Side-chain replacements in a minibinder against a PepSY domain-containing protein

Our target is a PepSY domain-containing protein from the Rhizobium/Agrobacterium group.

Target sequence: MFKTALAGALTLAALSSLALSSPALADDDNAACTKEPKAKWMTTEAISAKAVAAGYKDVKKVKVEGTCYEVYAKTAKNERAEVVMNPMTGDVVKVETSE

Starting binder: YYYYYFFYYNYHYYNKYYHYVMQSPALSKRQKFILRRFRRKVRRAQAEAAAASGGGGSEADWLPWLLDALDEEEMEEMREALEALRRAVRRLLA

The two are predicted to dock like this:
Amino acid sequence: MFKTALAGALTLAALSSLALSSPALADDDNAACTKEPKAKWMTTEAISAKAVAAGYKDVKKVKVEGTCYEVYAKTAKNERAEVVMNPMTGDVVKVETSE
Amino acid sequence: YYYYYFFYYNYHYYNKYYHYVMQSPALSKRQKFILRRFRRKVRRAQAEAAAASGGGGSEADWLPWLLDALDEEEMEEMREALEALRRAVRRLLA
Repeated sequence: MFKTALAGALTLAALSSLALSSPALADDDNAACTKEPKAKWMTTEAISAKAVAAGYKDVKKVKVEGTCYEVYAKTAKNERAEVVMNPMTGDVVKVETSE
Repeated sequence: YYYYYFFYYNYHYYNKYYHYVMQSPALSKRQKFILRRFRRKVRRAQAEAAAASGGGGSEADWLPWLLDALDEEEMEEMREALEALRRAVRRLLA
């Protein structure tokens, strides 16, 4: 009872990790933009132009997020926006704004 | 790394208080936006780490994936938002 009682405390930390991973691994982040290889994707410059055409400005960066481009830009109201775009079509899949 | 341990510890803390934090008037819309981004980035890092290890369940391994996905500006924004979360929770518990 003296020594390995602390092992029980460590298992509580592990259980917390498992609980965190179970519900948080939910389905929305599994949304894929494309199955095409990155060699076929439009360039970051091209996807930036698509974002501007959609009404976004000040494209700060373009990142690869899974099978999507994630475009960091601003809305017309100068709000920070994360624009998730299909790298094959340039379609906006999802937008998160600071407002 | 400072951000490594900071994000590891504060993700657990954030997840524990998630429901209260996201409905709390103590946090601005901008702070909630950054915290939602933080959660999304962690979930993606966890998925990528799991895929790389063939489905092995090492939760701690996702932190390098998270840090690789963030630049310094994003890390600092998330740090500030997590500090604001901690202050809001402290006021709630007082």

Every structure and outcome here is a computer prediction, and none has been measured in the laboratory.

We begin with A47K in the binder, which leaves predicted binding about the same. Ala47, on helix 2, has no steady target contact. The lysine only grazes the target's Asp28, Asp29 and Asn30, and although the binder shifts, the opposite charges form no salt bridge. The starting sequence remains our baseline, the best design so far.

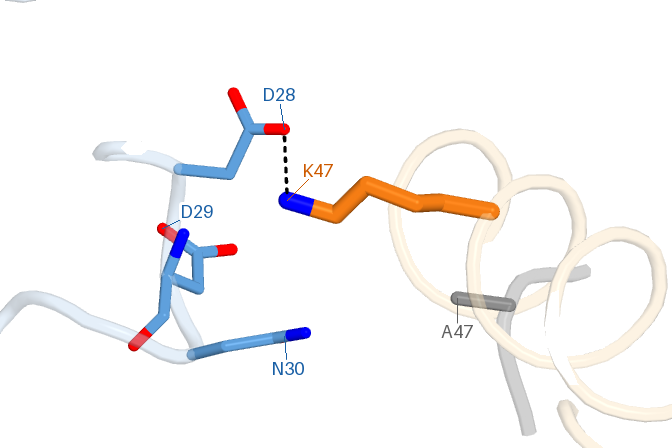
A47K near Asp28, Asp29 and Asn30 of the target, with the old side chain gray, the new one orange and target residues blue. The close-ups each come from a single predicted structure, whose polar contacts are dashed; the text follows the consensus of the predictions, so the two can differ.

Next, R30D+A47F+G57A is predicted to boost binding. On helix 2, binder Arg30 sits near the target's Arg80, so an aspartate plausibly relieves repulsion. The new Phe47 just brushes target Asn30, and loop position 57 still has no partner. The binder settles differently, with its Arg37 now against target Tyr72. We cannot credit any one replacement, and all three enter the baseline.

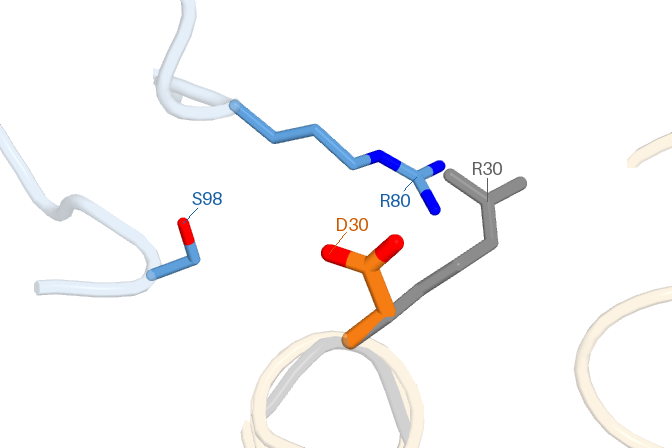
R30D beside target Arg80 and Ser98, with the old binder overlaid on the new pose.

With R36H+R37W+R44Q, the modelled interaction gets much weaker. In the baseline, these helix 2 arginines all engage the target: Arg36 hydrogen-bonds to its Thr97 backbone, Arg37 pairs with its Glu82, and Arg44 with its Glu65. The variant cannot be placed reliably, perhaps because so much positive charge is withdrawn from an acidic surface.

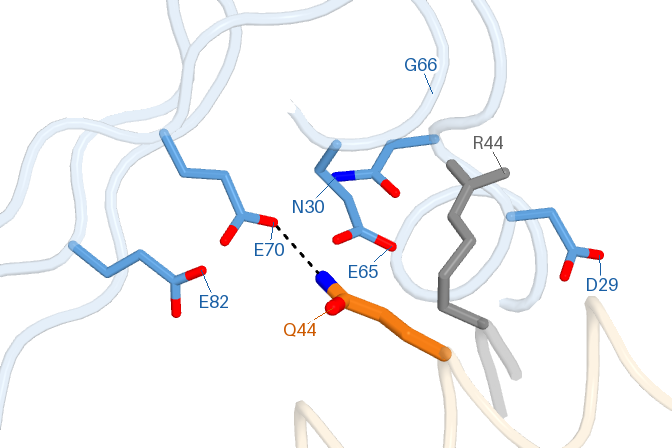
R44Q among target residues including Asn30, Glu65 and Glu70.

R40N+E59A+E77K is a far poorer predicted binder. Binder Glu59 has no steady partner, but Arg40 bridges to target Glu82, and Glu77, on helix 4, to target Arg80. Neutralizing one charge and reversing the other probably spoils both pairs, though we have no dependable pose to inspect.

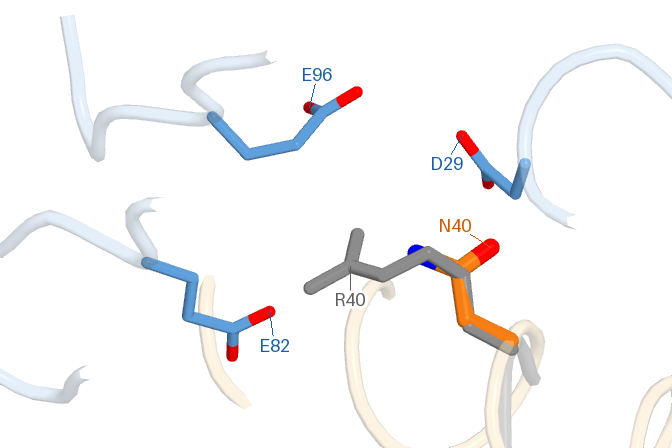
R40N overlaid on the earlier pose, near target Asp29, Glu82 and Glu96.

A57E makes no appreciable difference to predicted binding. Neither alanine nor glutamate holds on to the target from this loop position, so the added charge appears to have nothing to do. We keep the baseline.

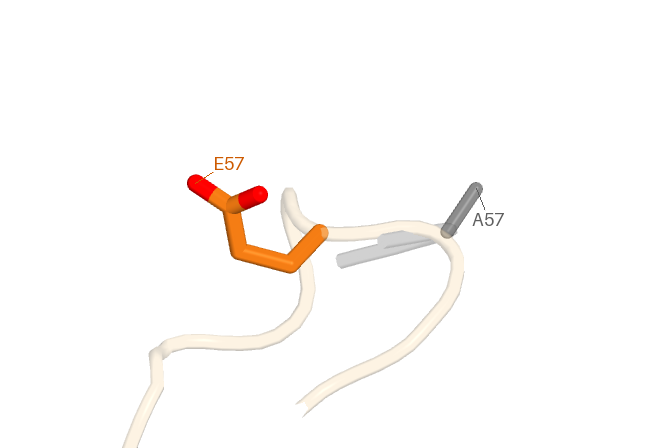
A57E, with the old binder overlaid on the new pose and no target residue close enough to draw.

For Y11L+K29Y+R37A, the predicted effect is strongly negative. Binder Tyr11, on helix 1, has no lasting contact, and Lys29 only skims the end of the target chain. Binder Arg37, however, lies against target Tyr72 and pairs with target Glu82, jobs that alanine is ill equipped for. That makes it the natural suspect, but three residues change together and the variant's placement is uncertain.

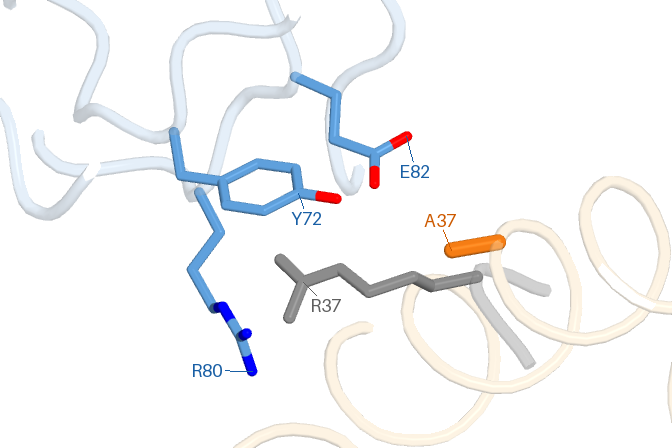
R37A with target Tyr72, Arg80 and Glu82.

Now Y1N, which is predicted to strengthen binding greatly. The binder's first residue has no steady target contact before or after. Elsewhere, binder Glu73 gains a salt bridge to target Lys60, while binder Asp71 loses one to target Lys63. These contacts do not explain so large a gain. Asn1 joins the baseline.

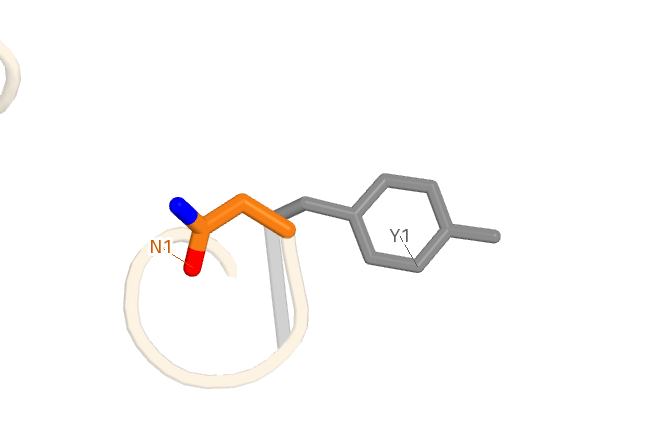
Y1N, with the old binder overlaid on the new pose and no target residue within drawing range.

E74F is predicted to diminish binding sharply. From helix 4, Glu74 nestles against the target's Lys63 and Tyr72, making a salt bridge with the first and a hydrogen bond with the second. A phenylalanine side chain can make neither bond, and it finds no steady contact. The binder moves, and its Lys41 parts from target Glu70. This site seems to need a carboxylate more than hydrophobic bulk.

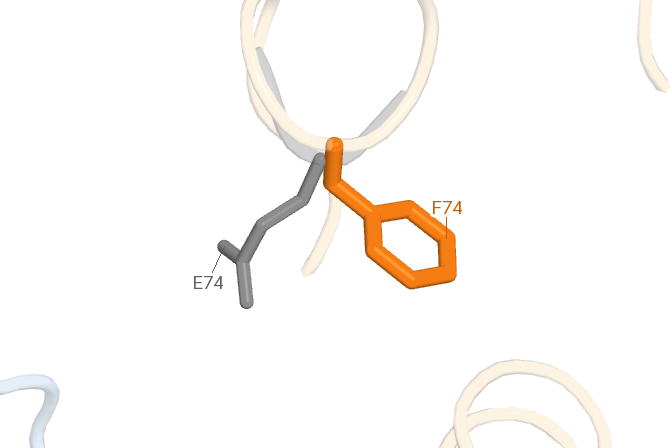
E74F, with the old binder overlaid on the new pose and no target residue near enough to show.

R36Q+R43K+L70W makes the modelled interaction much weaker. Gln36 loses the arginine's hydrogen bond to the backbone of target Thr97. Lys43 preserves the salt bridge to target Asp29, and Trp70, like the loop leucine before it, hardly reaches target Lys63. Position 36 shows the clearest local loss, though binder Lys29 also lets go of target Glu99, and the cause is not isolated.

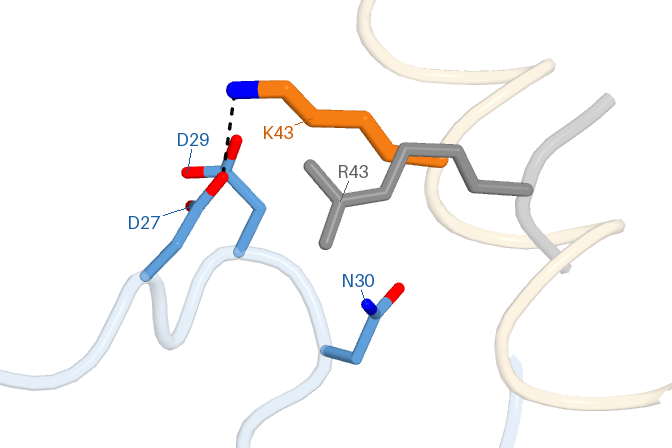
R43K beside target Asp27, Asp29 and Asn30.

Our next design, D30L+R40N+E73T, is a much poorer predicted binder. Position 30 stays at the fringe of the interface. Arg40's salt bridges to target Glu82 and Glu96 give way to glancing contacts from the shorter asparagine. On helix 4, threonine drops Glu73's bridges to target Lys60 and Lys61. The likely cost is lost charge pairing on both helices.

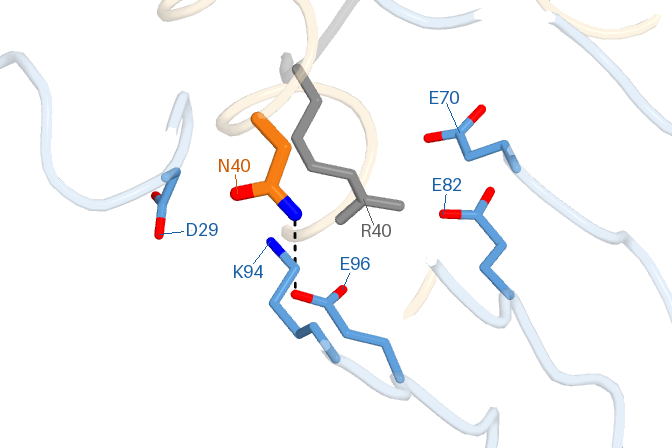
R40N among target residues including Glu82, Lys94 and Glu96.

R37F+R39Y+R40N is predicted to weaken binding substantially. Phe37 still rests on target Tyr72 and Glu82, but it cannot form a salt bridge. Tyr39 gives up the pairing with target Asp29, and Asn40 scarcely meets target Glu96. The binder shifts, and the retained packing apparently cannot cover for the missing charges.

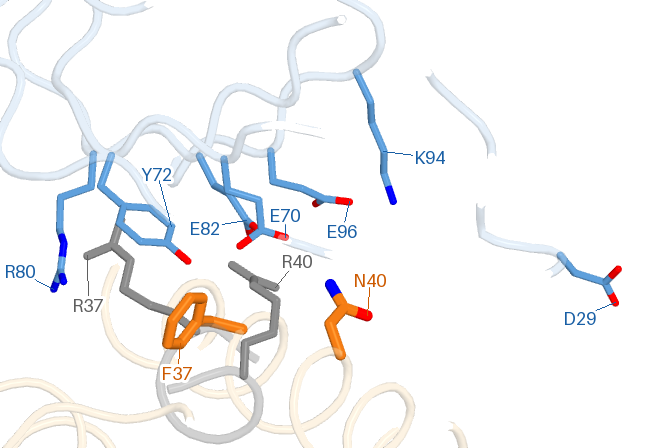
R37F and R40N facing target residues including Tyr72, Glu82 and Glu96.

For I34V+L70D, the predicted effect is positive. Valine on helix 2 grazes target Arg80 as isoleucine does, and Asp70 has no steady partner in place of leucine's light touch on target Lys63. The gain may be indirect: binder Asp30 now pairs with target Arg80, binder Asp68 with target Lys63, and binder Lys41 hydrogen-bonds to target Tyr72. Other contacts disappear, including the salt bridge from binder Arg44 to target Glu65, so that reading is tentative. Both replacements go into the baseline.

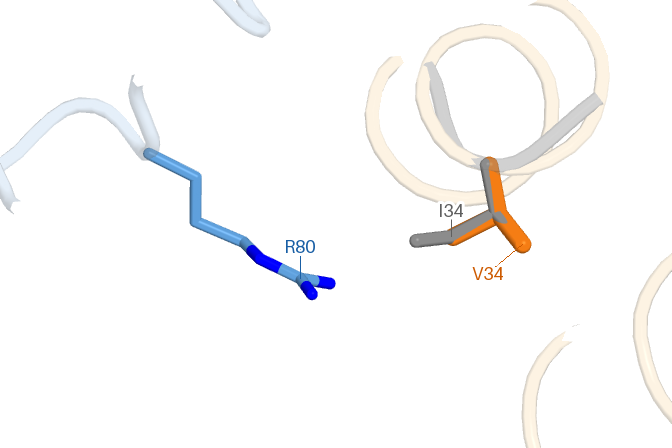
I34V near target Arg80, with the old binder overlaid on the new pose.

With D71T, the modelled interaction gets far weaker. This loop aspartate bridges to both Lys61 and Lys63 of the target, whereas neutral threonine merely brushes Lys61. The binder shifts and its Asp70 picks up target Lys63, but an acid next door does not seem to be an adequate substitute.

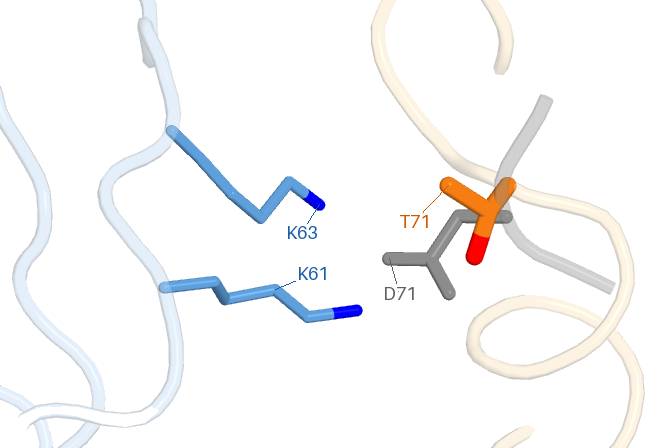
D71T with target Lys61 and Lys63.

R37N+K41Y is predicted to diminish binding greatly. Along with Arg37, we remove Lys41, which pairs with target Glu65 and Glu70 and hydrogen-bonds to target Tyr72. No trustworthy pose emerges, which is consistent with these acidic strands needing positive partners on helix 2.

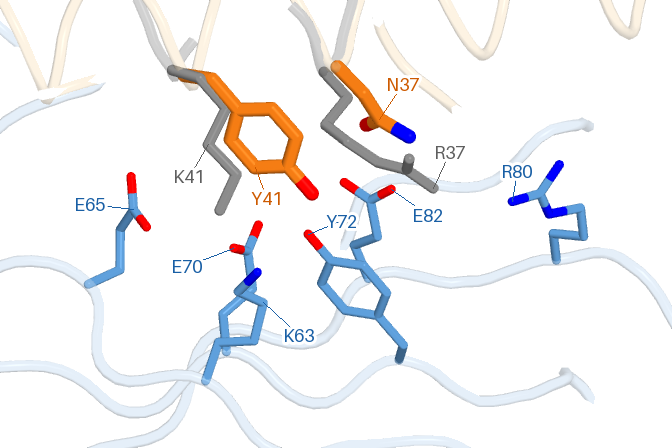
K41Y and R37N overlaid on the earlier pose, near target residues including Glu65, Glu70, Tyr72 and Glu82.

F33Y+E59N gives a far poorer predicted binder. Phe33, on helix 2, lies across the target's Arg80 to Glu82 and Glu96 to Ser98. Tyrosine adds a hydrogen bond to target Glu82 but loses touch with Ala81 and Glu96 as the binder moves. The hydroxyl may disturb a close fit, although position 59 also loses a faint contact with target Thr11.

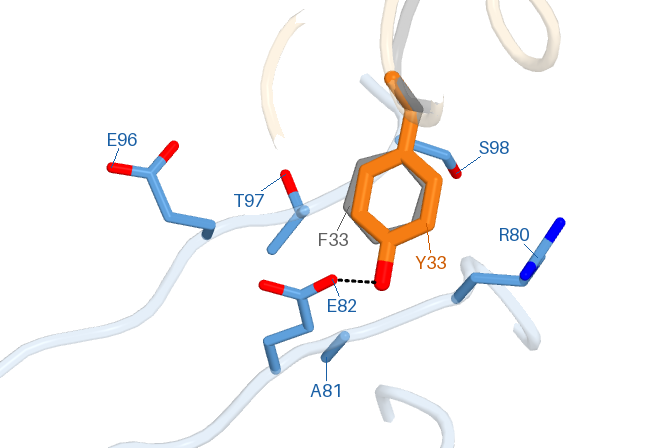
F33Y beside target Arg80 to Glu82 and Glu96 to Ser98, with the old binder overlaid on the new pose.

The predicted effect of D30F+E48R+E59Q is strongly negative. Phe30 leans on target Arg80, where aspartate makes a salt bridge, and the other two positions lose only marginal contacts. In the shifted pose, binder Arg37 and Lys41 both come away from target Tyr72. The lost charge pair and the rearrangement may each contribute.

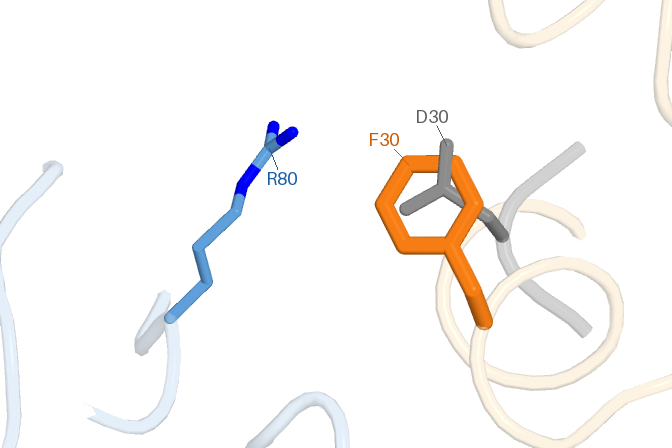
D30F next to target Arg80.

F33R on its own is predicted to weaken binding severely. Arginine gains a salt bridge to target Glu82, but it brings positive charge near target Arg80 and gives up packing against the target's Ala81, Glu82 and Glu96. As with tyrosine, a new polar bond seems a poor trade for the fit of the plain ring.

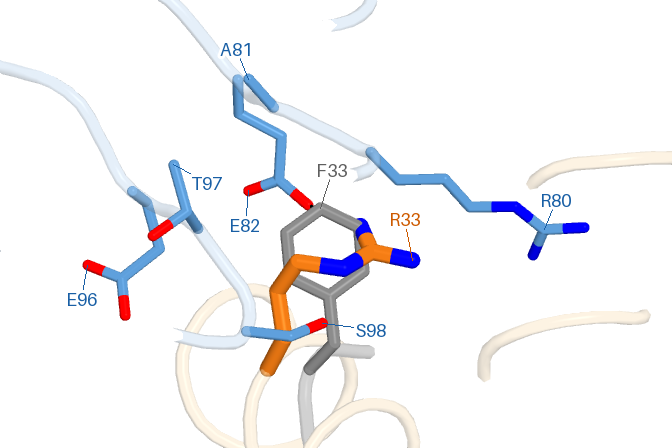
F33R beside target Arg80 to Glu82 and Glu96 to Ser98.

R43H leaves the modelled interaction essentially unchanged. Histidine exchanges the salt bridge to target Asp29 for a hydrogen bond and adds a backbone hydrogen bond with target Asn30. This target loop appears to accept either kind of polar partner. Arg43 stays in the baseline.

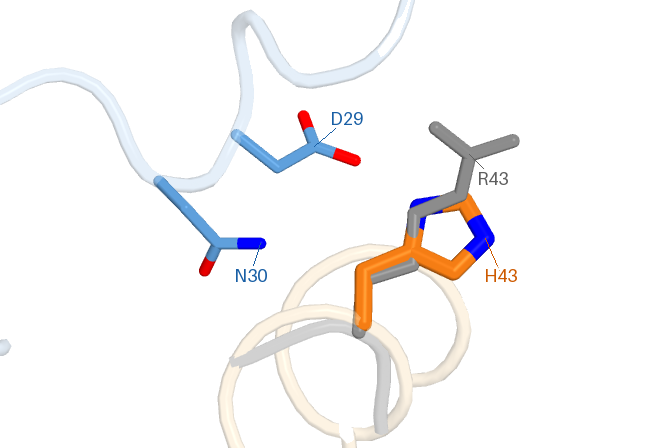
R43H with target Asp29 and Asn30.

R37I+R40N+S58Q is a much poorer predicted binder. Ile37 sits against target Glu82 and Glu96, and Asn40 hydrogen-bonds to the latter, but the arginines' salt bridges to target Glu70 and Glu82 are gone. Loop position 58 has no steady contact either way. Again, neutral contacts seem unable to stand in for charged ones.

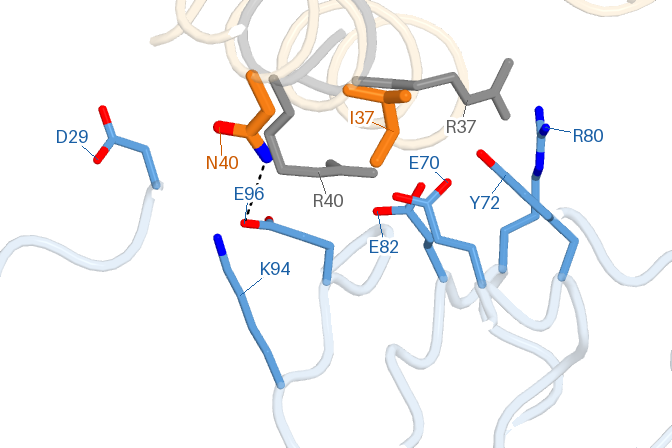
R37I and R40N among target residues including Glu70, Glu82 and Glu96.

The best design overall therefore carries Y1N+R30D+I34V+A47F+G57A+L70D. It is a far better predicted binder than the start, and its interface is modelled with confidence.

Final binder: NYYYYFFYYNYHYYNKYYHYVMQSPALSKDQKFVLRRFRRKVRRAQFEAAAASGGGASEADWLPWLLDADDEEEMEEMREALEALRRAVRRLLA

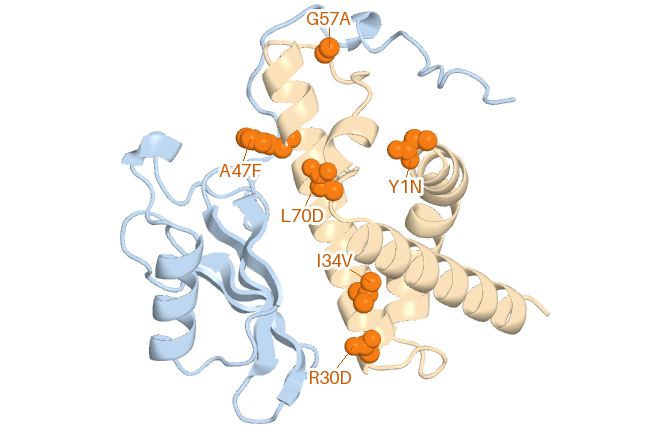
The whole final complex, with the target pale blue, the binder pale orange and side chains that differ from the start as orange spheres.

So what does this target want? The predictions favor two oppositely charged patches and a well-seated ring. On helix 2, they favor long positive side chains, with Arg37, Arg40 and Lys41 facing the target's Glu65, Glu70 and Glu82, supported by binder Arg36 and Arg44. That evidence comes from combined replacements, so it speaks for the group. Single replacements make a firmer case for the binder's Phe33 as the ring, and for its Asp71 and Glu74 against the target's Lys61, Lys63 and Tyr72. Acids at binder positions 30, 73 and 77 complete the match to the target's Lys60, Lys61 and Arg80.

The predictions argue against neutralizing either patch, placing more positive charge beside target Arg80, or trading the ring's packing for a polar bond. They leave some freedom at binder positions 43, 47 and 57, and they strongly favor asparagine over tyrosine at position 1, for reasons the contacts do not reveal.